# A nanobody against holo-[acyl-carrier-protein] synthase

The target was holo-[acyl-carrier-protein] synthase from *Abyssicoccus albus*: MIVGVGTDITTVSRFERIIEKNARFAAKILTPSELSVYNDKKGMNQLQYLAGRFAVKEAVAKAFGTGIGELNFQHIECLNNELGAPIVNVINNRIDSRYHNLMIHASISHNEDQVVAFVVIEEECVE

The starting nanobody, numbered sequentially like the target, was: EVQLVESGGGLVQAGGSLRLSCVASGIDFSEDRLAWYRQPPGNERDWVATIYRSSTYYADSVKGRFTVSRDNAKNTLYLQMNSLEPEDTATYYCWDLDLDIWGQGTLVTVSS

The two are predicted to dock like this:
Amino acid sequence: MIVGVGTDITTVSRFERIIEKNARFAAKILTPSELSVYNDKKGMNQLQYLAGRFAVKEAVAKAFGTGIGELNFQHIECLNNELGAPIVNVINNRIDSRYHNLMIHASISHNEDQVVAFVVIEEECVE
Amino acid sequence: EVQLVESGGGLVQAGGSLRLSCVASGIDFSEDRLAWYRQPPGNERDWVATIYRSSTYYADSVKGRFTVSRDNAKNTLYLQMNSLEPEDTATYYCWDLDLDIWGQGTLVTVSS
């Protein structure tokens, strides 16, 4: 059963301005694992990665109906599987259990300056 | 130079209303995550409300009484505070969460 849908669109170039003014921004948005991937990227690819993860996490929070708050950026992790598809998980045991045991599906698309994320959250099927 | 300046605070009786404003200069903050925080006397800052694009979020203690909004043409963030209680007495701050920039604060005093 689908329990939520969320979308976010953001401008990639605004993150360049943000990281110039706020050196800690990327580390606040990205989990340690995501930050490792981010640091291995350069230039526009680096900015697109950051923007994409930001957009996915905002879309997840919208799909839960809460926005970023109790469920924050460090609680949501978006990595890629071997095929390059985004894999999204809630990764903190200490937050409300309603955020766990759900399937989070995400799709990310971008051009040079914009990133869109689309998220569907579903509850496991009842037998 | 980037600055956030709050205004609209003052003394009001319980049950009253106030509207706070936060004007940004030196930036266009229309796409940024913006928030209101408050610091009661002798206490730490507490989150009040957040706005990002068209989405708004509220602390439980203010939900239904406070409304956050923005006017992008005026580069201004608002907080409409209704049904004020003495417990709402605090210095209210606006914060650009993306740039990590705070305003100077505006004092709201709610008398019983």

All structures and shifts in binding described here were computed, not measured.

## The loops facing target D8 and R14

E31F with R53D probably lowered affinity sharply, according to the model. Binder E31, in CDR1, had hydrogen-bonded to target T11 and rested against R14, while R53, in CDR2, had bonded to the target's I9 backbone. The variant had no reliable placement, so its contacts could not be read.

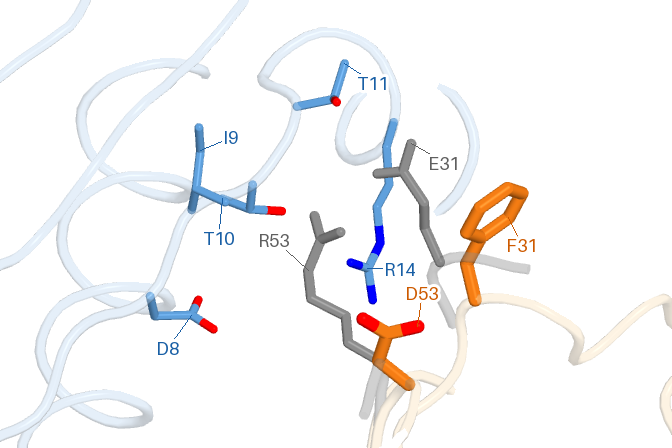
E31F and R53D near target I9, T11 and R14, with old side chains gray, new ones orange and target residues blue. The close-ups each come from a single predicted structure, whose polar contacts are dashed; the discussion ignores those that don't recur across predictions.

Adding R53Q and L97W was predicted to make binding tighter. Q53 kept the I9 backbone bond and added hydrogen bonds to target D8 and K62, as an amide can both donate and accept. In CDR3, L97 had only grazed target N22, whereas W97 lay against F25, K28, I29 and F73 and bonded to K28 through its backbone. Binder R33 also gained a salt bridge to target E58. Both changes were kept, their shares unresolved.

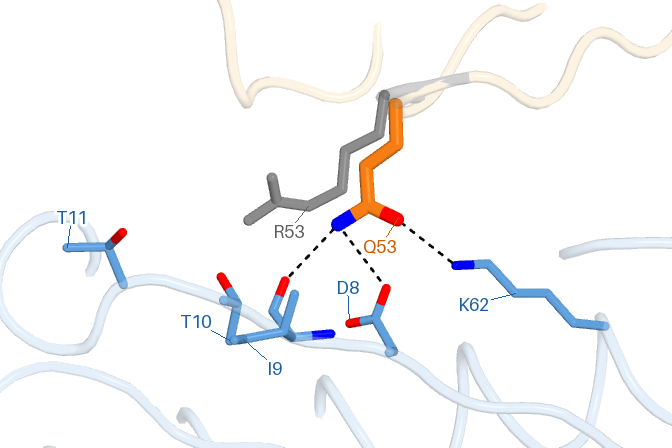
R53Q beside target D8, I9 and K62.

With E31P, S55D, Y57R and L99Q, the variant was expected to fall far behind the best design so far. Binder Y57 had covered the target's T66–G67 loop, and L99 had met helical I18 and K21. Losing that packing may have mattered, but no dependable complex emerged.

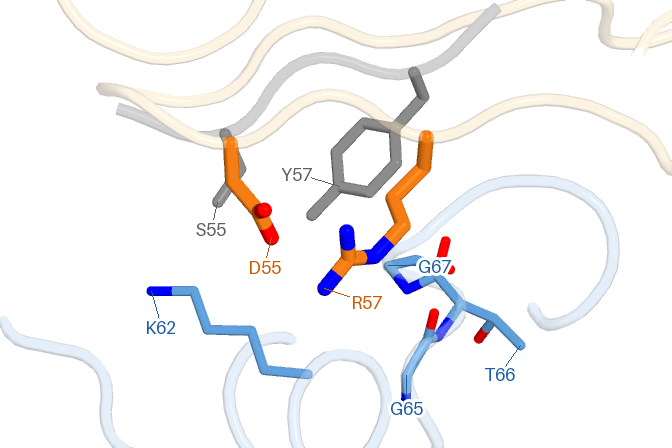
Y57R and S55D near target K62, T66 and G67.

D98N and D100P, both in CDR3, shifted computed binding very unfavorably. Binder D98 had formed a salt bridge with target R14, while D100 only brushed N22. Asparagine removed the charge and proline restricted the backbone, but the uncertain docking left the cause open.

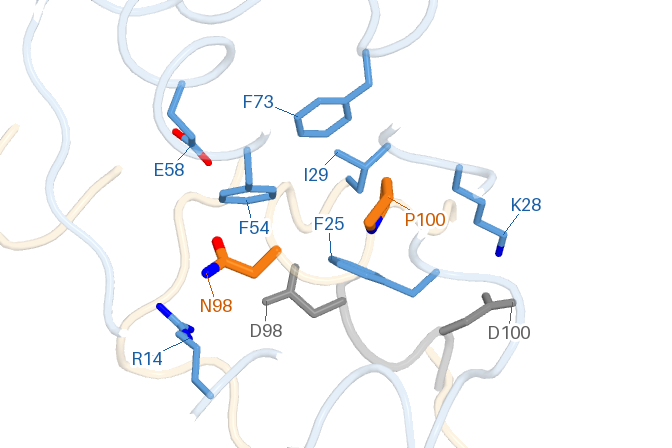
D98N and D100P near target R14, F25 and K28.

For E31Q, D98Y, L99Y and D100T, the prediction was that binding went down. Y98 reached target F54, but the binder lost its salt bridges to R14 from positions 31 and 98. Binder Y52 also left target D8 and F54, bonding instead to E58. The added aromatic packing apparently did not compensate.

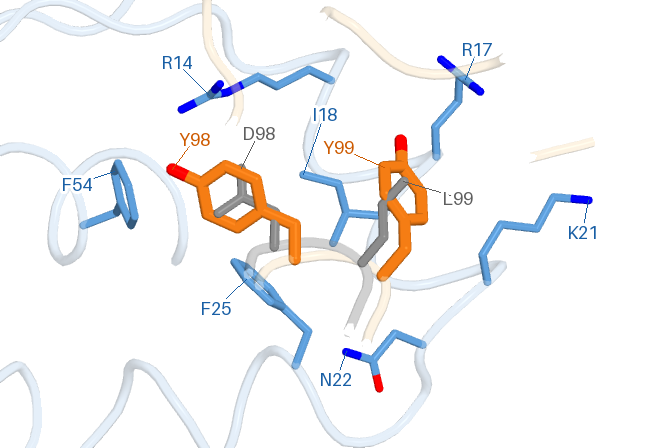
D98Y and L99Y among target R14, I18, K21, F25 and F54.

## Target D8, F54 and E58

Y52W with D98M probably reduced affinity, by the model's estimate. In CDR2, W52 reproduced the tyrosine's hydrogen bond to target D8 and its packing on D8, F54 and E58, so the larger ring found no new partner. M98 gained target F54, but the salt bridges to R14 again disappeared.

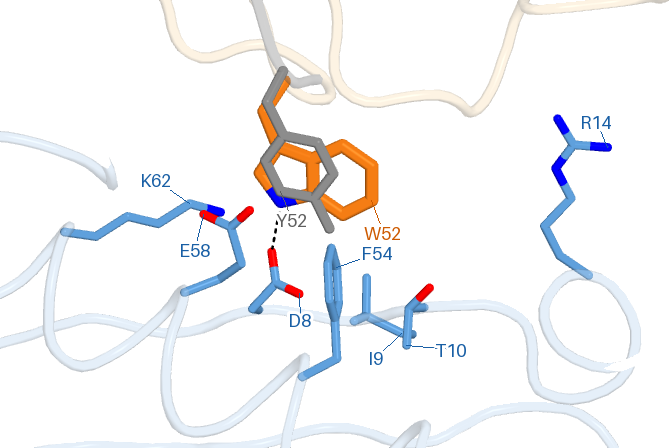
Y52W against target D8, F54 and E58.

Introducing E31D and Y52E was predicted to weaken binding greatly, and the nanobody could not be placed with confidence. Glutamate at position 52 would have faced the target's acidic D8 and E58, making repulsion a plausible cause.

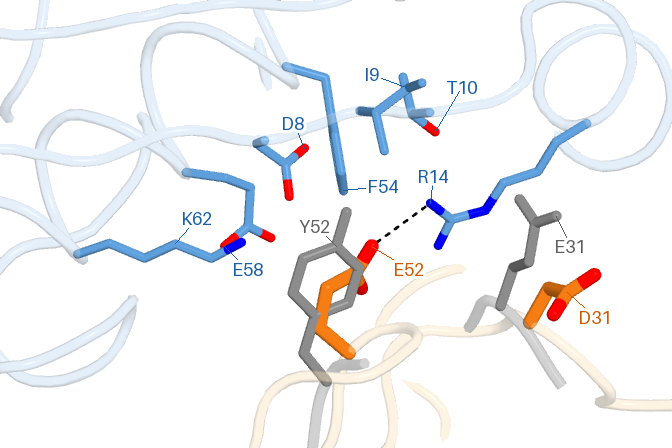
Y52E and E31D near target D8, R14 and E58.

Against E31Q, Y52G, Q53R and L99Y, the best design so far remained by far the stronger predicted binder. No trustworthy pose was found. Glycine left no side chain to engage target D8, F54 and E58, and the reversal at 53 removed the amide that had linked D8 and K62.

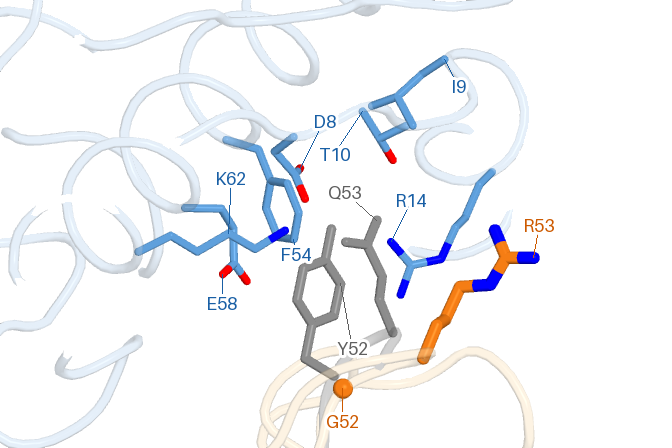
Y52G and Q53R near target D8, F54, E58 and K62.

Y52F, Y57F, D98L and L99V together moved modelled binding far in the wrong direction, again without a settled complex. The changes removed the hydroxyl available to target D8 and the carboxylate paired with R14, though neither loss was tested alone.

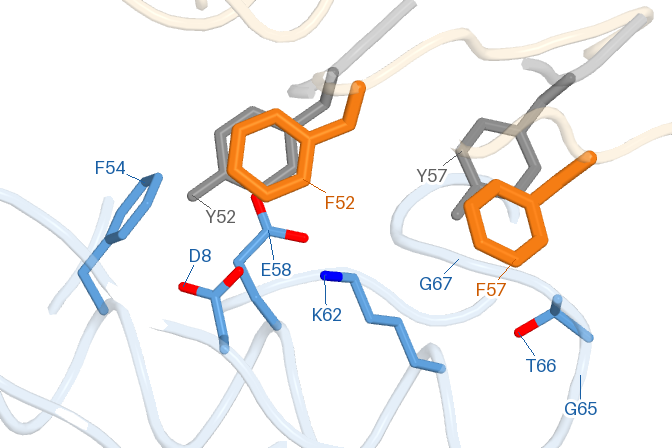
Y52F and Y57F near target D8, E58, T66 and G67.

For Y52R with D98M, the forecast was that binding went up. R52 formed salt bridges with target D8 and E58 and still packed on F54, despite the nearby positive charge of K62. M98 exchanged the R14 salt bridge for F54 packing while retaining I18 and F25. Since D98M had also accompanied Y52W, the comparison favored arginine over tryptophan at 52, presumably for its charge. Both changes were carried forward.

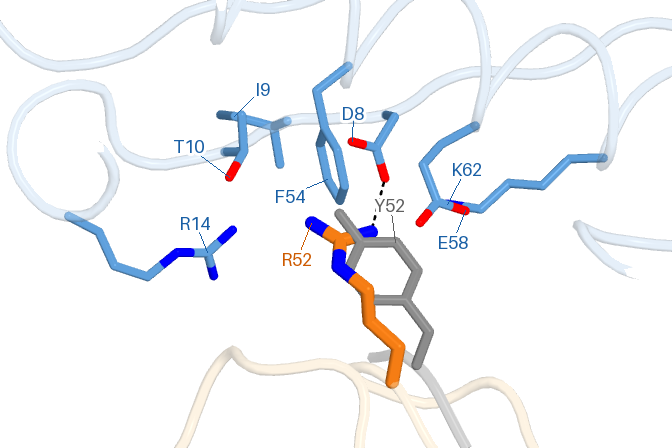
Y52R among target D8, F54, E58 and K62.

R33Y with S54G probably cut affinity steeply, according to the model. In CDR1, Y33 replaced a salt bridge to target E58 with a hydrogen bond, kept I68 and added F73. Binder position 54 had no lasting contact either way, but neighboring Q53 lost its bond to the target's I9 backbone. Either the lost charge or a loosened CDR2 might have contributed.

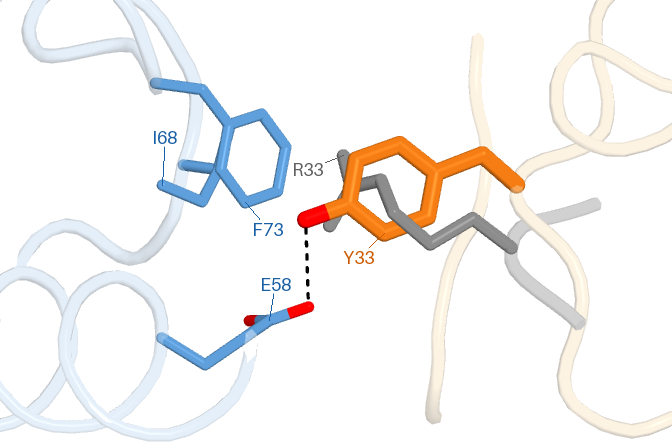
R33Y beside target E58, I68 and F73.

## The patch around target I18, F25 and F54

Adding E31Y and M98E was expected to make binding weaker. E98 restored the salt bridge to target R14 but gave up F54. Y31 lost the hydrogen bond to target T11 and only skimmed R14. The recovered ion pair apparently did not cover these losses.

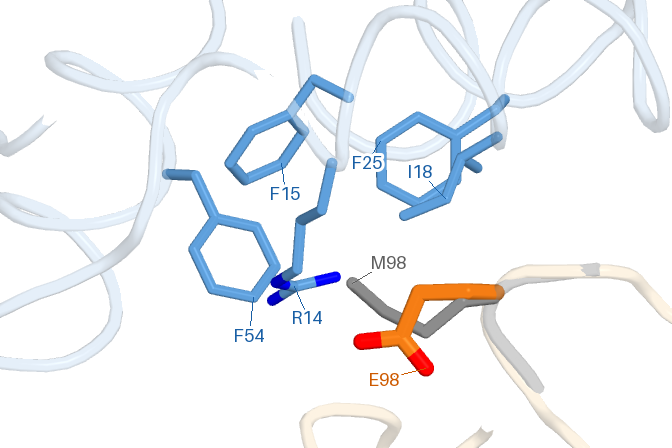
M98E near target R14, I18, F25 and F54.

With S55E and M98W, the variant trailed the best design so far by a wide predicted margin. Yet E55 packed against target K62, which serine had scarcely reached, and W98 added R14 and F15 to methionine's partners. The contacts did not explain the decline.

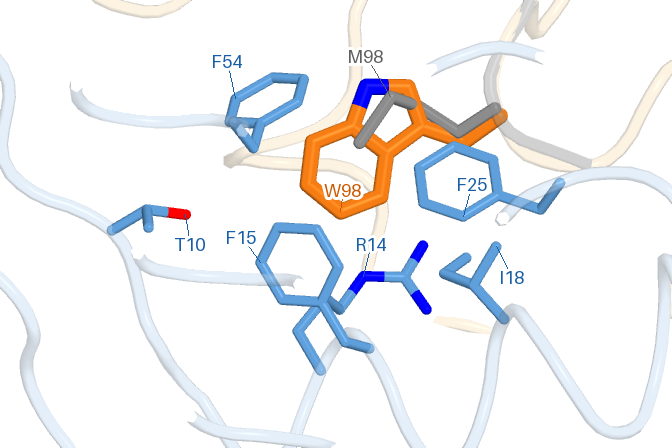
M98W among target R14, F15, I18, F25 and F54.

W97L and M98E shifted computed binding strongly for the worse. L97 made only glancing contacts where tryptophan had packed on target K28, I29 and F73, and the backbone bond to K28 vanished. E98 again traded F54 for R14, and binder D100 lost a salt bridge to target R24. The drop exceeded that of the previous M98E variant, suggesting that the large ring at 97 mattered.

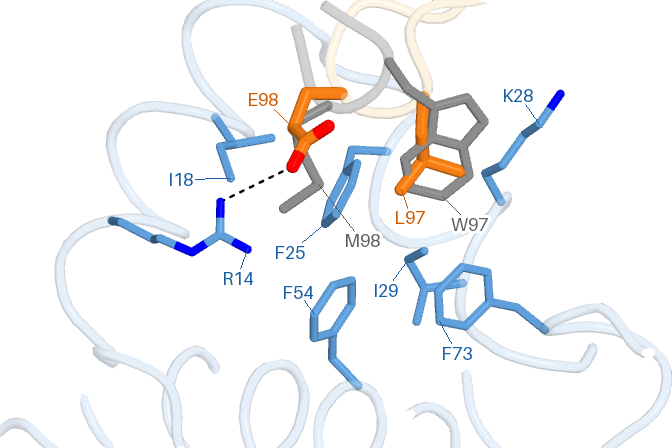
M98E and W97L near target R14, F25, K28, I29 and F73.

For Y57F with M98Y, the model put binding far down. F57 still lay on target G67, and Y98 kept methionine's partners I18, F25 and F54, so the contacts offered no explanation. Flexible methionine may simply have fitted better than a rigid ring, although the lost hydroxyl at 57 could also have mattered.

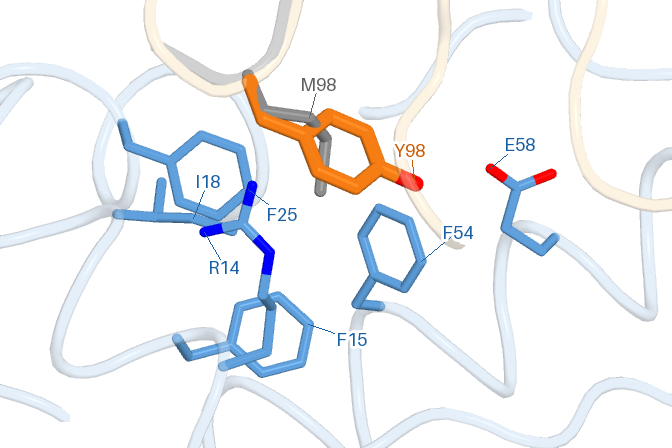
M98Y against target I18, F25 and F54.

## Target N22 to K28 and the surrounding surface

E31F, R33Y, L99Q and D100L probably raised affinity greatly, in the model's assessment, and all were kept. The nanobody shifted on the target. Y33 packed on target F54, E58, I68 and F73 and hydrogen-bonded to E58. L100 exchanged the R24 salt bridge for packing on N22, R24, F25 and K28, whose rings and long carbon chains suit leucine. Q99 left I18 and K21 for a backbone bond to N22, while F31 had no steady partner.

Unchanged binder D28 gained salt bridges to target R17 and K21, although Q53 lost its I9 bond and W97 its backbone bond to K28. E31F, R33Y and L99Q had each appeared in much poorer variants, so their value seemed to depend on the combination and its new pose.

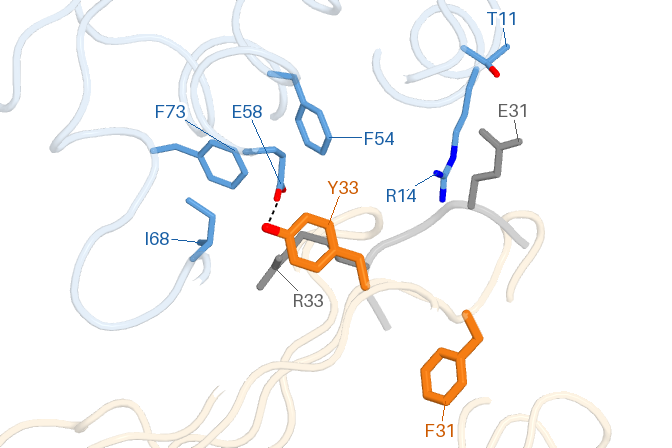
R33Y and E31F near target R14, F54, E58, I68 and F73.

Introducing R52H, Y57K, Q99K and L100F was predicted to make binding much weaker, and no convincing complex formed. Histidine, shorter and mostly neutral, was unlikely to preserve the salt bridges to target D8 and E58. The changes also replaced the ring lying along target G65–G67 and the leucine against R24, F25 and K28.

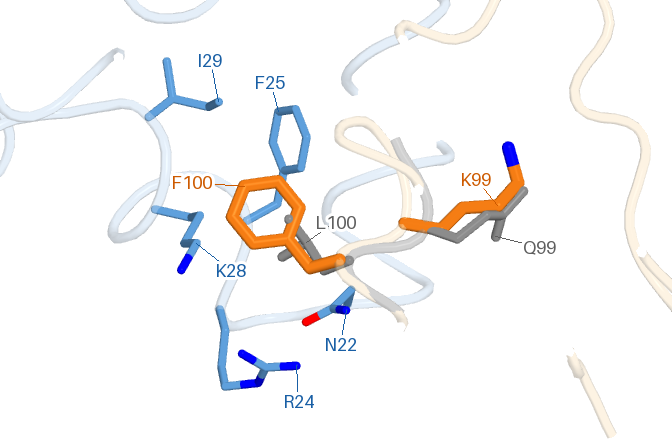
L100F and Q99K laid onto the earlier design's pose, near target N22, R24, F25 and K28.

## The interface as a whole

The best design overall carried E31F, R33Y, Y52R, R53Q, L97W, D98M, L99Q and D100L. It had a confidently modelled interface and was predicted to bind far better than the starting nanobody.

Its sequence was: EVQLVESGGGLVQAGGSLRLSCVASGIDFSFDYLAWYRQPPGNERDWVATIRQSSTYYADSVKGRFTVSRDNAKNTLYLQMNSLEPEDTATYYCWDWMQLIWGQGTLVTVSS

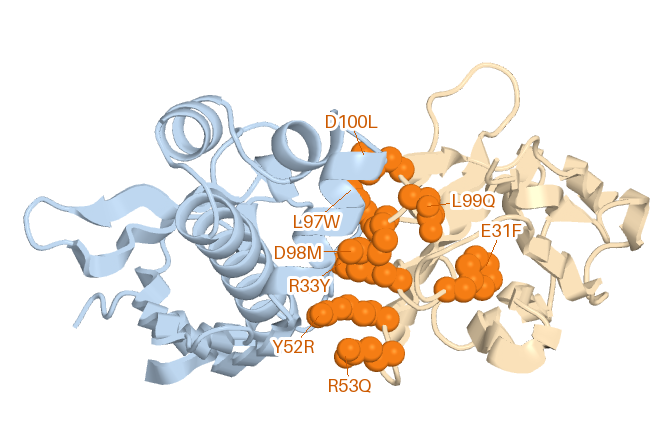
The final complex, with the target pale blue, the binder pale orange and side chains differing from the start as orange spheres.

The predictions favored complementary charges around a packed core. Binder R52 answered the target's acidic D8 and E58, while binder D28 paired with R17 and K21, and D32 with R14. The core called for a large aromatic at 97 against target K28, I68 and F73, and flexible methionine at 98 against I18, F25 and F54. In the final pose, tyrosine at 33 met target F54, E58, I68 and F73, leucine at 100 covered the R24–K28 stretch, and tyrosine at 57 lay along the G65–G67 loop.

The predictions disfavored variants with an acid or glycine at binder position 52, a smaller side chain at 97, a ring or glutamate replacing M98, or any tested substitute for Y57. Because changes always came in groups, these preferences remained inferences, and extra contacts alone did not guarantee tighter predicted binding.